User: The target is the CysJI operon transcriptional activator from Bacillaceae.

Target sequence: MDMEALKTYITAIDEKSFTKASEVLNLSQPTVSAHIKNLERFFQTTLIDRSPKHFQVTPTGEFVYRRARQVLGLLEKAHQEVKQYHEEVGGSIYIGASYTVGEYIIPSLLKKFDEKYPAIDLQVRIANSERINREVQQHELDLGLVEGKVTEQGLRSFPFMEDEMVIIVPREHPLRHGDGITFDRLQDHTWITREGGSGTRAMLDSMLVSSNIRPRKMITIGSNHGVVQGVKEGLGISFISKTVVEHTDAEDLIMQLPYIRATARYFSIVTPINEEEITENVRVFIEHVRGLYKLSQNH

Starting binder: SAEEYFDEFQRRFEAGDDDGVERLIESIDDPDDLFGLHFYMLFGAYNSPDEDVARRIQGFQRSIVAKLRQ

Predicted complex (target, then binder):
């Protein structure tokens, strides 16, 4: 069993194709197959079911996949520790961010980091929170900056910044007349929301269920800007981050609520649960984020 | 205020005093405080890593919704 076979195994699973893995690795398909068979011989089990009609990782194959990822991660950590011994902090950081964090928080955060660590190459991917969490779990990203729960196994999260949620309505909407917002007044409206897998969508869904609010209609728009624009046009109402509202010049659409100052939602850093899988450059970045956005400890 | 009621909710909730939480909800006369408490609980359930904890909080949210409909 050798490191080449582990790399081939991981790549074949990630690509869901021996052919694609051979292309990515610049290896022959017989070599890819031999690497997989060597691993199956070593573990004395079938790791990938490759019958003519499907390619599927077996249960024992999933155990091996997770451990192979950890082994390669530990080697990368050793490489970074050698660099740190020579007082060099470099390489690349692959950062995932949700749309809210990625569009409105990341730019100023990275500017301050780049000034301090100009030798580190920064790569940012923006997607919904579910996608970012999955890519951190699969080691395609080094960390994530997202909102919402982390349900994926092998991940941990810790908050770095508070985010306020608000209800926005069109300027010419019935909710602007009469007494404030109640659960009864929120019934039978059209709601504009993000796609499934967005932390913003998950929060709206939680509110609707826990408040027993029944929408007349749900309209899904796959961007924060599109949601705000839909409300501006009178298409419906929404429950969305105040950060988005402030950055889209839509503060006048916020419904006034006596309790609007509730700030219980957090943007969080998402990492692999095993600290040995976190390289030095990533650790330095995490410490930068935590130092920049300190949260109160008085609870 | 809703924030002060949420602090008391947390204390009773962490002590496992479910009846005490229900009595707290019943004692709140101001609908705005009840609505605010519900939103504080919404964030608490949303942010909880423990599904059983989140489910317990949601049960109390239903109590608040029921009281507001009286």
């Amino acid at each position: 069993m050798d490191m080449e076979a582990l790399k081939t195994y991981i790549t074949a699973i990630d690509e869901k194709s021996f052919t694609k893995a051979s292309e990515v690795l610049n290896l022959s398909q017989p070599t890819v197959s031999a690497h997989i068979k060597n691993l199956e011989r070593f573990f004395q089990t079938t790791l990938i079911d490759r019958s003519p009609k499907h390619f599927q990782v077996t249960p024992t194959g999933e155990f091996v996949y997770r451990r192979a990822r950890q082994v390669l991660g530990l080697l990368e950590k050793a490489h970074q520790e050698v660099k740190q011994y020579h007082e060099e902090v470099g390489g690349s950081i692959y950062i995932g961010a949700s749309y809210t964090v990625g569009e409105y928080i990341i730019p100023s955060l990275l500017k301050k980091f780049d000034e301090k660590y100009p030798a580190i190459d920064l790569q940012v991917r923006i997607a919904n929170s579910e996608r970012i969490n999955r890519e951190v779990q699969q080691h395609e990203l080094d960390l994530g900056l997202v909102e919402g729960k982390v349900t994926e196994q092998g991940l941990r999260s810790f908050p770095f910044m508070e985010d306020e949620m608000v209800i926005i309505v069109p300027r010419e909407h019935p909710l602007r007349h009469g007494d404030g917002i109640t659960f009864d007044r929120l019934q039978d409206h059209t709601w504009i929301t993000r796609e499934g897998g967005s932390g913003t969508r998950a929060m709206l869904d939680s509110m609707l269920v826990s408040s027993n609010i029944r929408p007349r209609k749900m309209i899904t728009i796959g961007s924060n800007h599109g949601v705000v624009q839909g409300v501006k046009e009178g298409l419906g109402i929404s429950f969305i981050s105040k950060t988005v509202v402030e950055h889209t010049d839509a503060e006048d659409l916020i419904m006034q609520l006596p309790y609007i100052r509730a700030t219980a939602r957090y943007f969080s850093i998402v990492t692999p649960i095993n600290e040995e899988e976190i390289t030095e450059n990533v650790r330095v970045f995490i410490e930068h984020v935590r130092g920049l956005y300190k949260l109160s400890q008085n609870h | 205020s809703a924030e002060e009621y949420f602090d008391e909710f947390q204390r009773r909730f962490e002590a496992g005093d479910d009846d005490g939480v229900e009595r707290l909800i019943e004692s709140i006369d101001d609908p705005d405080d009840l609505f605010g408490l519900h939103f504080y609980m919404l964030f608490g359930a949303y942010n909880s890593p423990d599904e059983d904890v989140a489910r317990r909080i949601q049960g109390f949210q239903r109590s608040i919704v029921a009281k507001l409909r009286q």

Reply: All structures and binding effects here come from computation rather than measurement.

User: What does Phe39Arg do in the first trial?

Reply: Its predicted effect is strongly negative, so the starting design stays. Phe39, on binder helix 3, rests against target Met207, and a charged side chain probably suits that greasy spot poorly. The variant cannot be placed reliably on the target, leaving its contacts unknown.

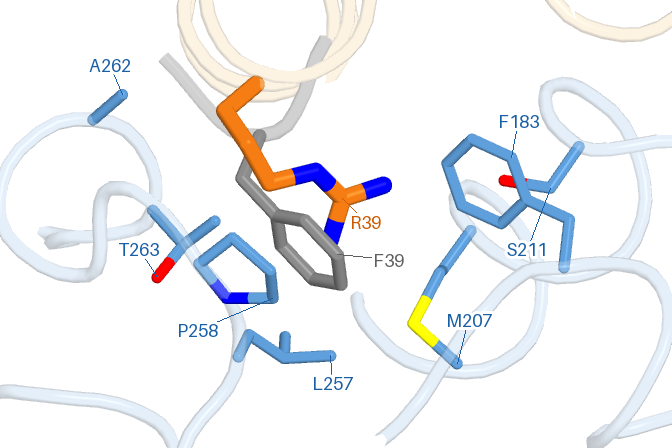
Phe39Arg near target Phe183 and Met207, with the old side chain gray, the new one orange and target residues blue. Throughout, dashed lines are the polar contacts of just the one model drawn; the text counts only contacts that most of the models share.

User: What about Tyr46Trp?

Reply: The predicted effect is positive, and the edit is kept. On helix 3, tyrosine touches target Gly148, Ala202 and Met203 and hydrogen-bonds to the Gly199 backbone. Tryptophan trades the glycine contacts for Lys149 and Ser206, suggesting that a broader ring is worth more here than that bond.

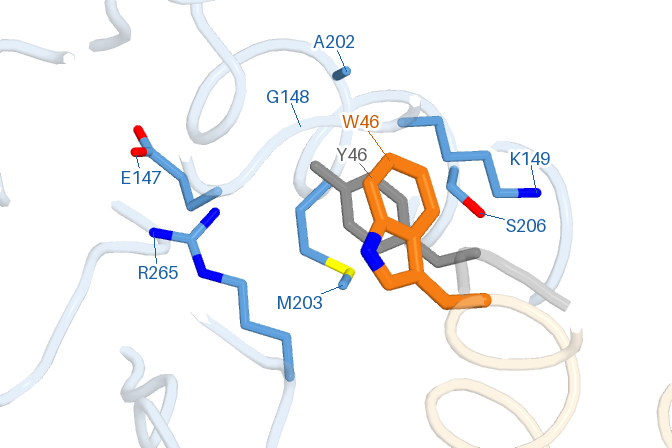
Tyr46Trp beside target Lys149, Ala202, Met203 and Ser206.

User: And Leu42Phe?

Reply: This edit has a positive predicted effect and joins Trp46 in the best design so far. Leucine, one helical turn from Trp46, touches only target Met207, while phenylalanine also reaches Met203 and Ser206. The ring probably fills the space along this target helix more fully.

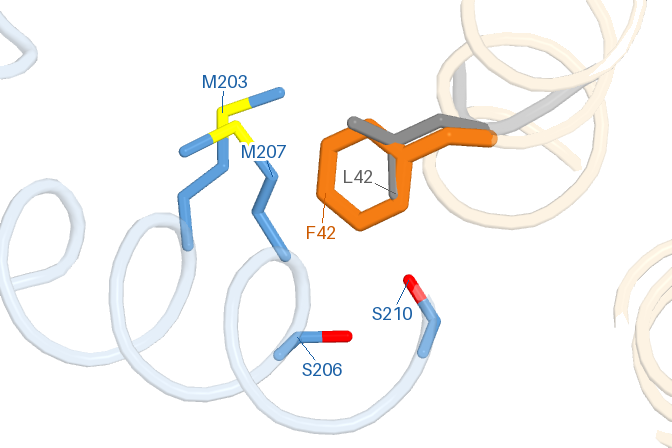
Leu42Phe with target Met203, Ser206 and Met207.

User: How does Ala54Asp fare?

Reply: The predicted effect is large and negative, so alanine stays. Ala54, on helix 4, has no lasting target contact. Aspartate forms a salt bridge with target Lys149, but the binder shifts, and its His38 and Phe39 leave target Phe183 and Ile260, respectively. The rearrangement may cost more than the charge pair brings.

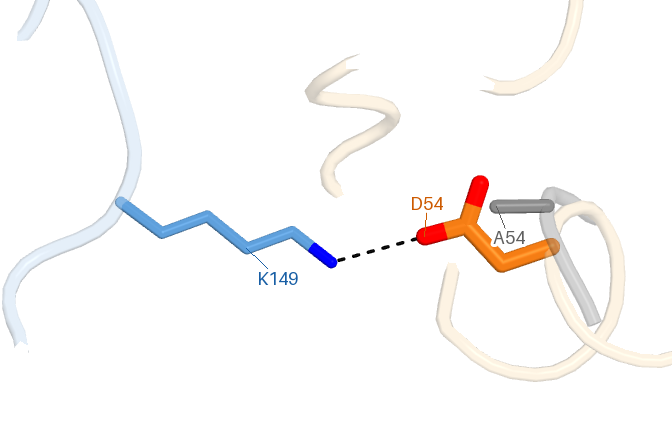
Ala54Asp near target Lys149, with the old binder overlaid on the new pose.

User: What happens with Phe35Leu + Phe42Tyr + Trp46Tyr?

Reply: Together they have a strongly negative predicted effect and are dropped. On helix 3, Phe35 covers target Ile181, Thr182, Phe183, Leu186 and Ile260, whereas leucine retains only Phe183. Tyr46 keeps only target Met203, although Tyr42 adds target Phe239 and a hydrogen bond to the Met203 backbone. Lost packing is a plausible cause, but no single edit can be blamed.

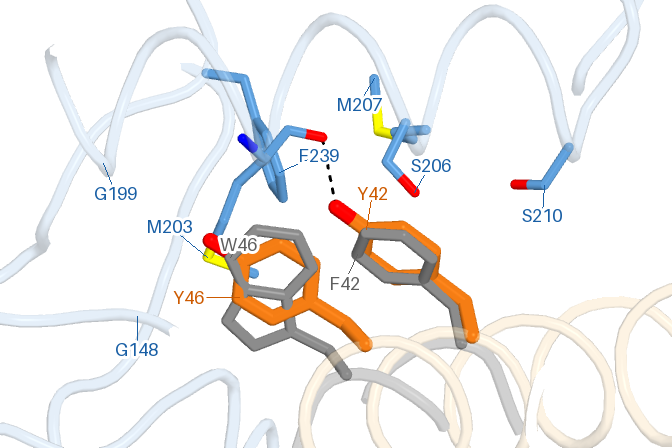
Phe42Tyr + Trp46Tyr among target Met203, Ser206, Met207 and Phe239.

User: What does Asp32Tyr change?

Reply: The predicted effect is about neutral, and Asp32 remains. Early in helix 3, aspartate just grazes the target loops around Gly180 and Tyr259. Tyrosine settles against target Gly178 and Pro258, but binder contacts with target Arg261 are lost, perhaps cancelling the gain.

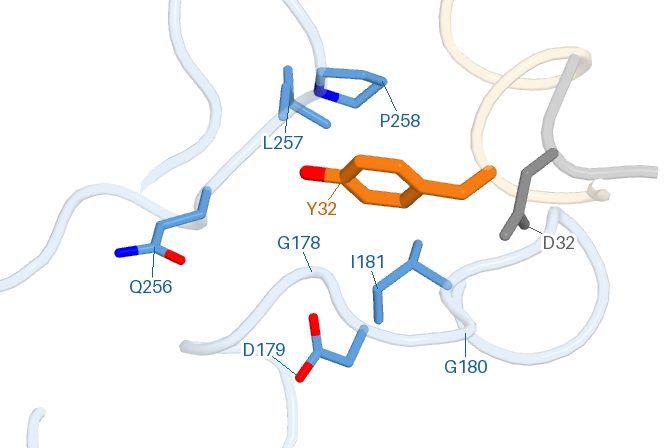
Asp32Tyr near target Gly178 and Pro258.

User: And Phe43Trp + Trp46Ile + Arg69Asn?

Reply: This trial's predicted effect is strongly negative, so nothing carries forward. Trp43, on helix 3, keeps phenylalanine's partners and adds target Phe239, Ala262 and Arg265. Ile46 makes a backbone hydrogen bond to target Lys149 but packs only against Met203. On helix 4, position 69 swaps a faint contact with target Asn212 for one with Asp184. Losing the ring at 46 may matter, though the trial does not isolate it.

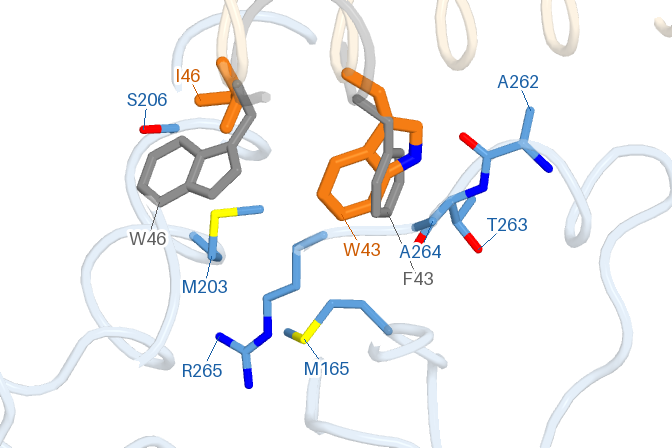
Phe43Trp + Trp46Ile with target Met165, Met203, Ser206 and Ala264.

User: How about Tyr40Ser?

Reply: Here the predicted effect is positive, and Ser40 enters the best design so far. This helix 3 position gives up tyrosine's packing against target Ile260 and Thr263 but still hydrogen-bonds to the Arg261 backbone. Binder Ala2 and Glu3 now meet target Tyr259, and binder Phe6 meets Arg261, so the smaller residue may let helix 1 settle against that loop.

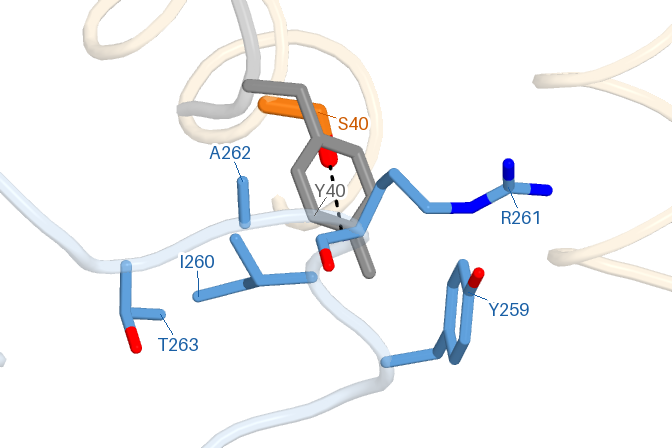
Tyr40Ser beside target Ile260, Arg261 and Thr263.

User: What does Phe39Arg do in this background?

Reply: Its predicted effect is again strongly negative, and phenylalanine stays. Phe39 now nestles among target Phe183, Met207 and Ile260. Arginine finds no stable partner and the binder moves, consistent with a hydrophobic patch that accommodates charge poorly.

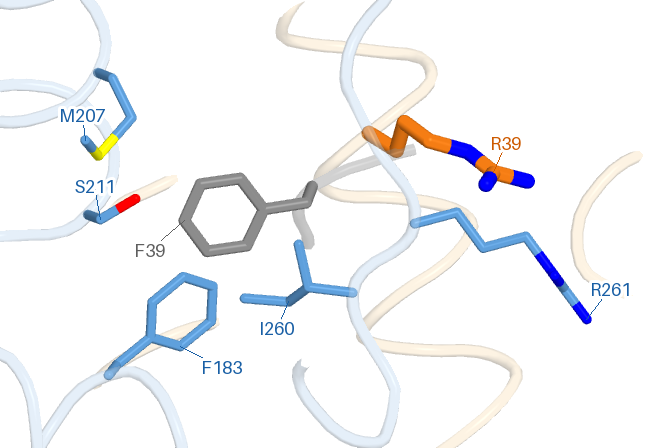
Phe39Arg with target Phe183, Met207 and Ile260.

User: And His38Phe?

Reply: The predicted effect is negative, so the edit is set aside. His38, on helix 3, lies against target Phe183 and Ser211 and hydrogen-bonds to the latter. Phenylalanine keeps the packing and adds Ser210 but cannot form that bond, which suggests that polarity helps here.

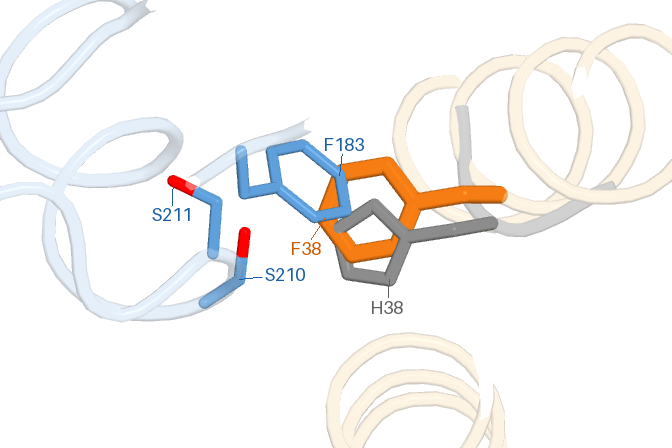
His38Phe near target Phe183, Ser210 and Ser211.

User: What comes of Phe6Leu + Asp32Asn + Val65Ala?

Reply: The combination has a negative predicted effect and is not kept. Leu6, on helix 1, still touches target Arg261, and position 32 moves from target Pro258 to Tyr259. On helix 4, Ala65 loses valine's contact with target Ser211 and only brushes Ser210. Binder Ser40's hydrogen bond and Arg69's salt bridge to target Asp184 also disappear. Any of these losses could contribute.

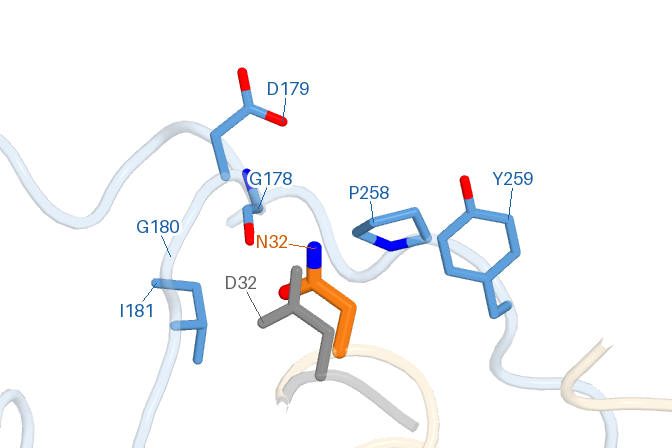
Asp32Asn beside target Pro258 and Tyr259.

User: How does His38Met do?

Reply: Its predicted effect is negative, leaving His38 in place. Methionine touches target Ser211 without the hydrogen bond and loses Phe183. Taken with His38Phe, this suggests that the site prefers a ring that can also hydrogen-bond.

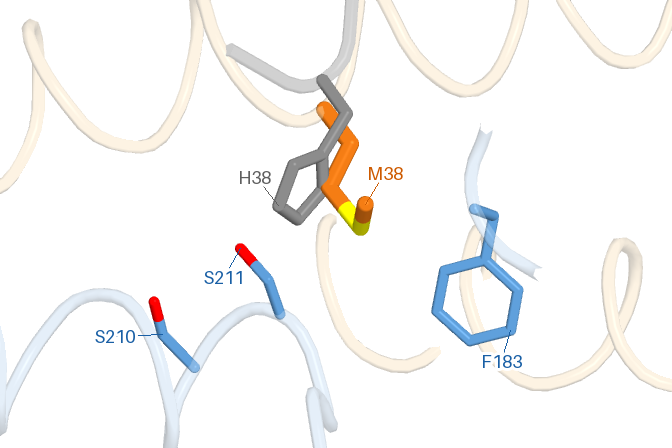
His38Met with target Phe183, Ser210 and Ser211.

User: What about Asp32Gln + Gly36Ala + Leu68Ala?

Reply: The predicted effect is positive, and all three join the best design so far. Position 32 moves from target Pro258 to Gly180. Ala36, on helix 3, skims target Tyr259 and Ile260 as glycine does, and Ala68, on helix 4, keeps leucine's contact with target Phe183. Binder Pro31 gains target Thr182, while binder His38 switches its hydrogen bond from target Ser211 to the Ser210 backbone. Glutamine and alanine may stabilize helix 3, but the credit cannot be divided.

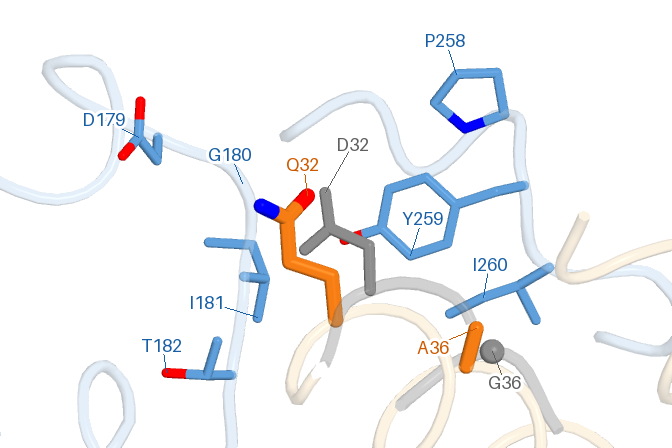
Asp32Gln + Gly36Ala near target Gly180, Pro258, Tyr259 and Ile260.

User: And Ala2Met?

Reply: Predicted binding is essentially unchanged, so Ala2 stays. Either residue, at the start of helix 1, leans on target Tyr259, and the longer side chain finds no additional partner.

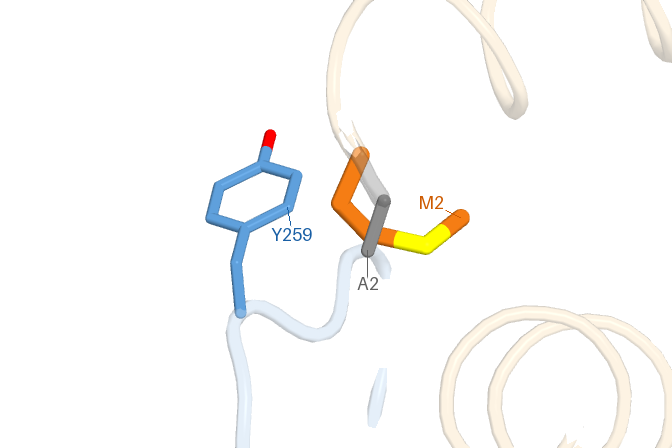
Ala2Met beside target Tyr259.

User: What does Glu3Ile do?

Reply: The predicted effect is roughly neutral, and Glu3 remains. On helix 1, glutamate lightly contacts target Tyr259 and Arg261, while isoleucine packs against Tyr259. Binder Ser40 loses its hydrogen bond, which may offset the added packing.

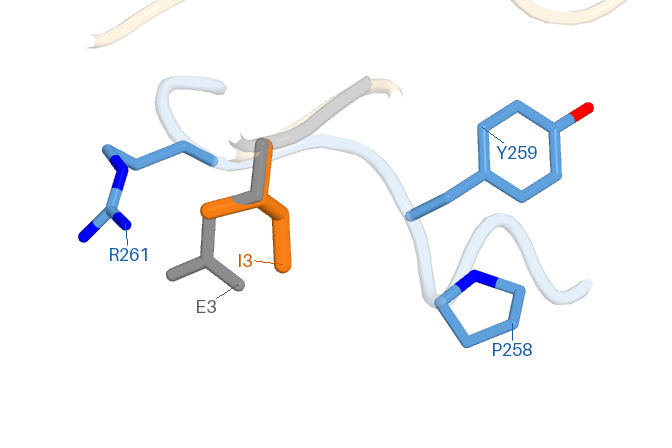
Glu3Ile near target Tyr259 and Arg261.

User: Which design is best overall?

Reply: The one carrying Asp32Gln + Gly36Ala + Tyr40Ser + Leu42Phe + Tyr46Trp + Leu68Ala. Relative to the start, the predicted effect is strongly positive, and the interface is modelled with confidence.

Final binder: SAEEYFDEFQRRFEAGDDDGVERLIESIDDPQDLFALHFSMFFGAWNSPDEDVARRIQGFQRSIVAKARQ

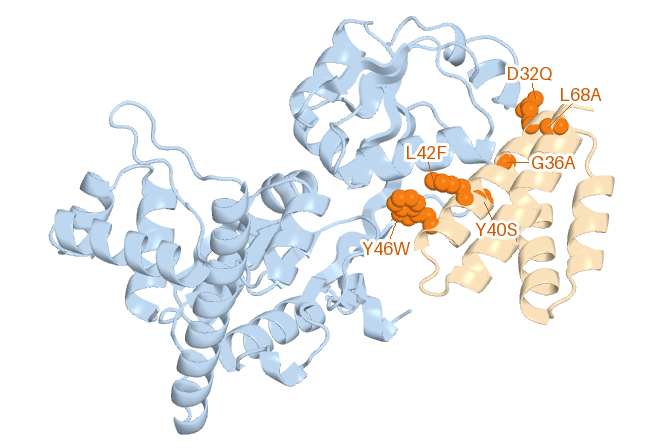
The final complex, with the target pale blue, the binder pale orange and side chains that differ from the start as orange spheres.

User: What does this target want from a binder?

Reply: The predictions favor an aromatic face on binder helix 3. Phe35 covers the target's Ile181 to Phe183 stretch and Leu186, while Phe39 meets target Met207, Phe239, Leu257 and Ile260. Phe42, Phe43 and Trp46 surround target Met203, and single edits support the larger side chains at 42 and 46.

Around that face, they favor polar residues that bond to the target backbone: His38 to Ser210, a compact Ser40 to Arg261 and, though never varied, Asn47 to Ala264. On helix 4, Val65 and a small Ala68 help cover target Phe183.

They disfavor arginine at 39, nonpolar replacements at 38 and aspartate at 54, despite its salt bridge. Shrinking Phe35 or Val65 looks risky, though that evidence comes only from combined edits. Extra hydrophobic surface at peripheral positions 2, 3 and 32 brings no clear predicted gain.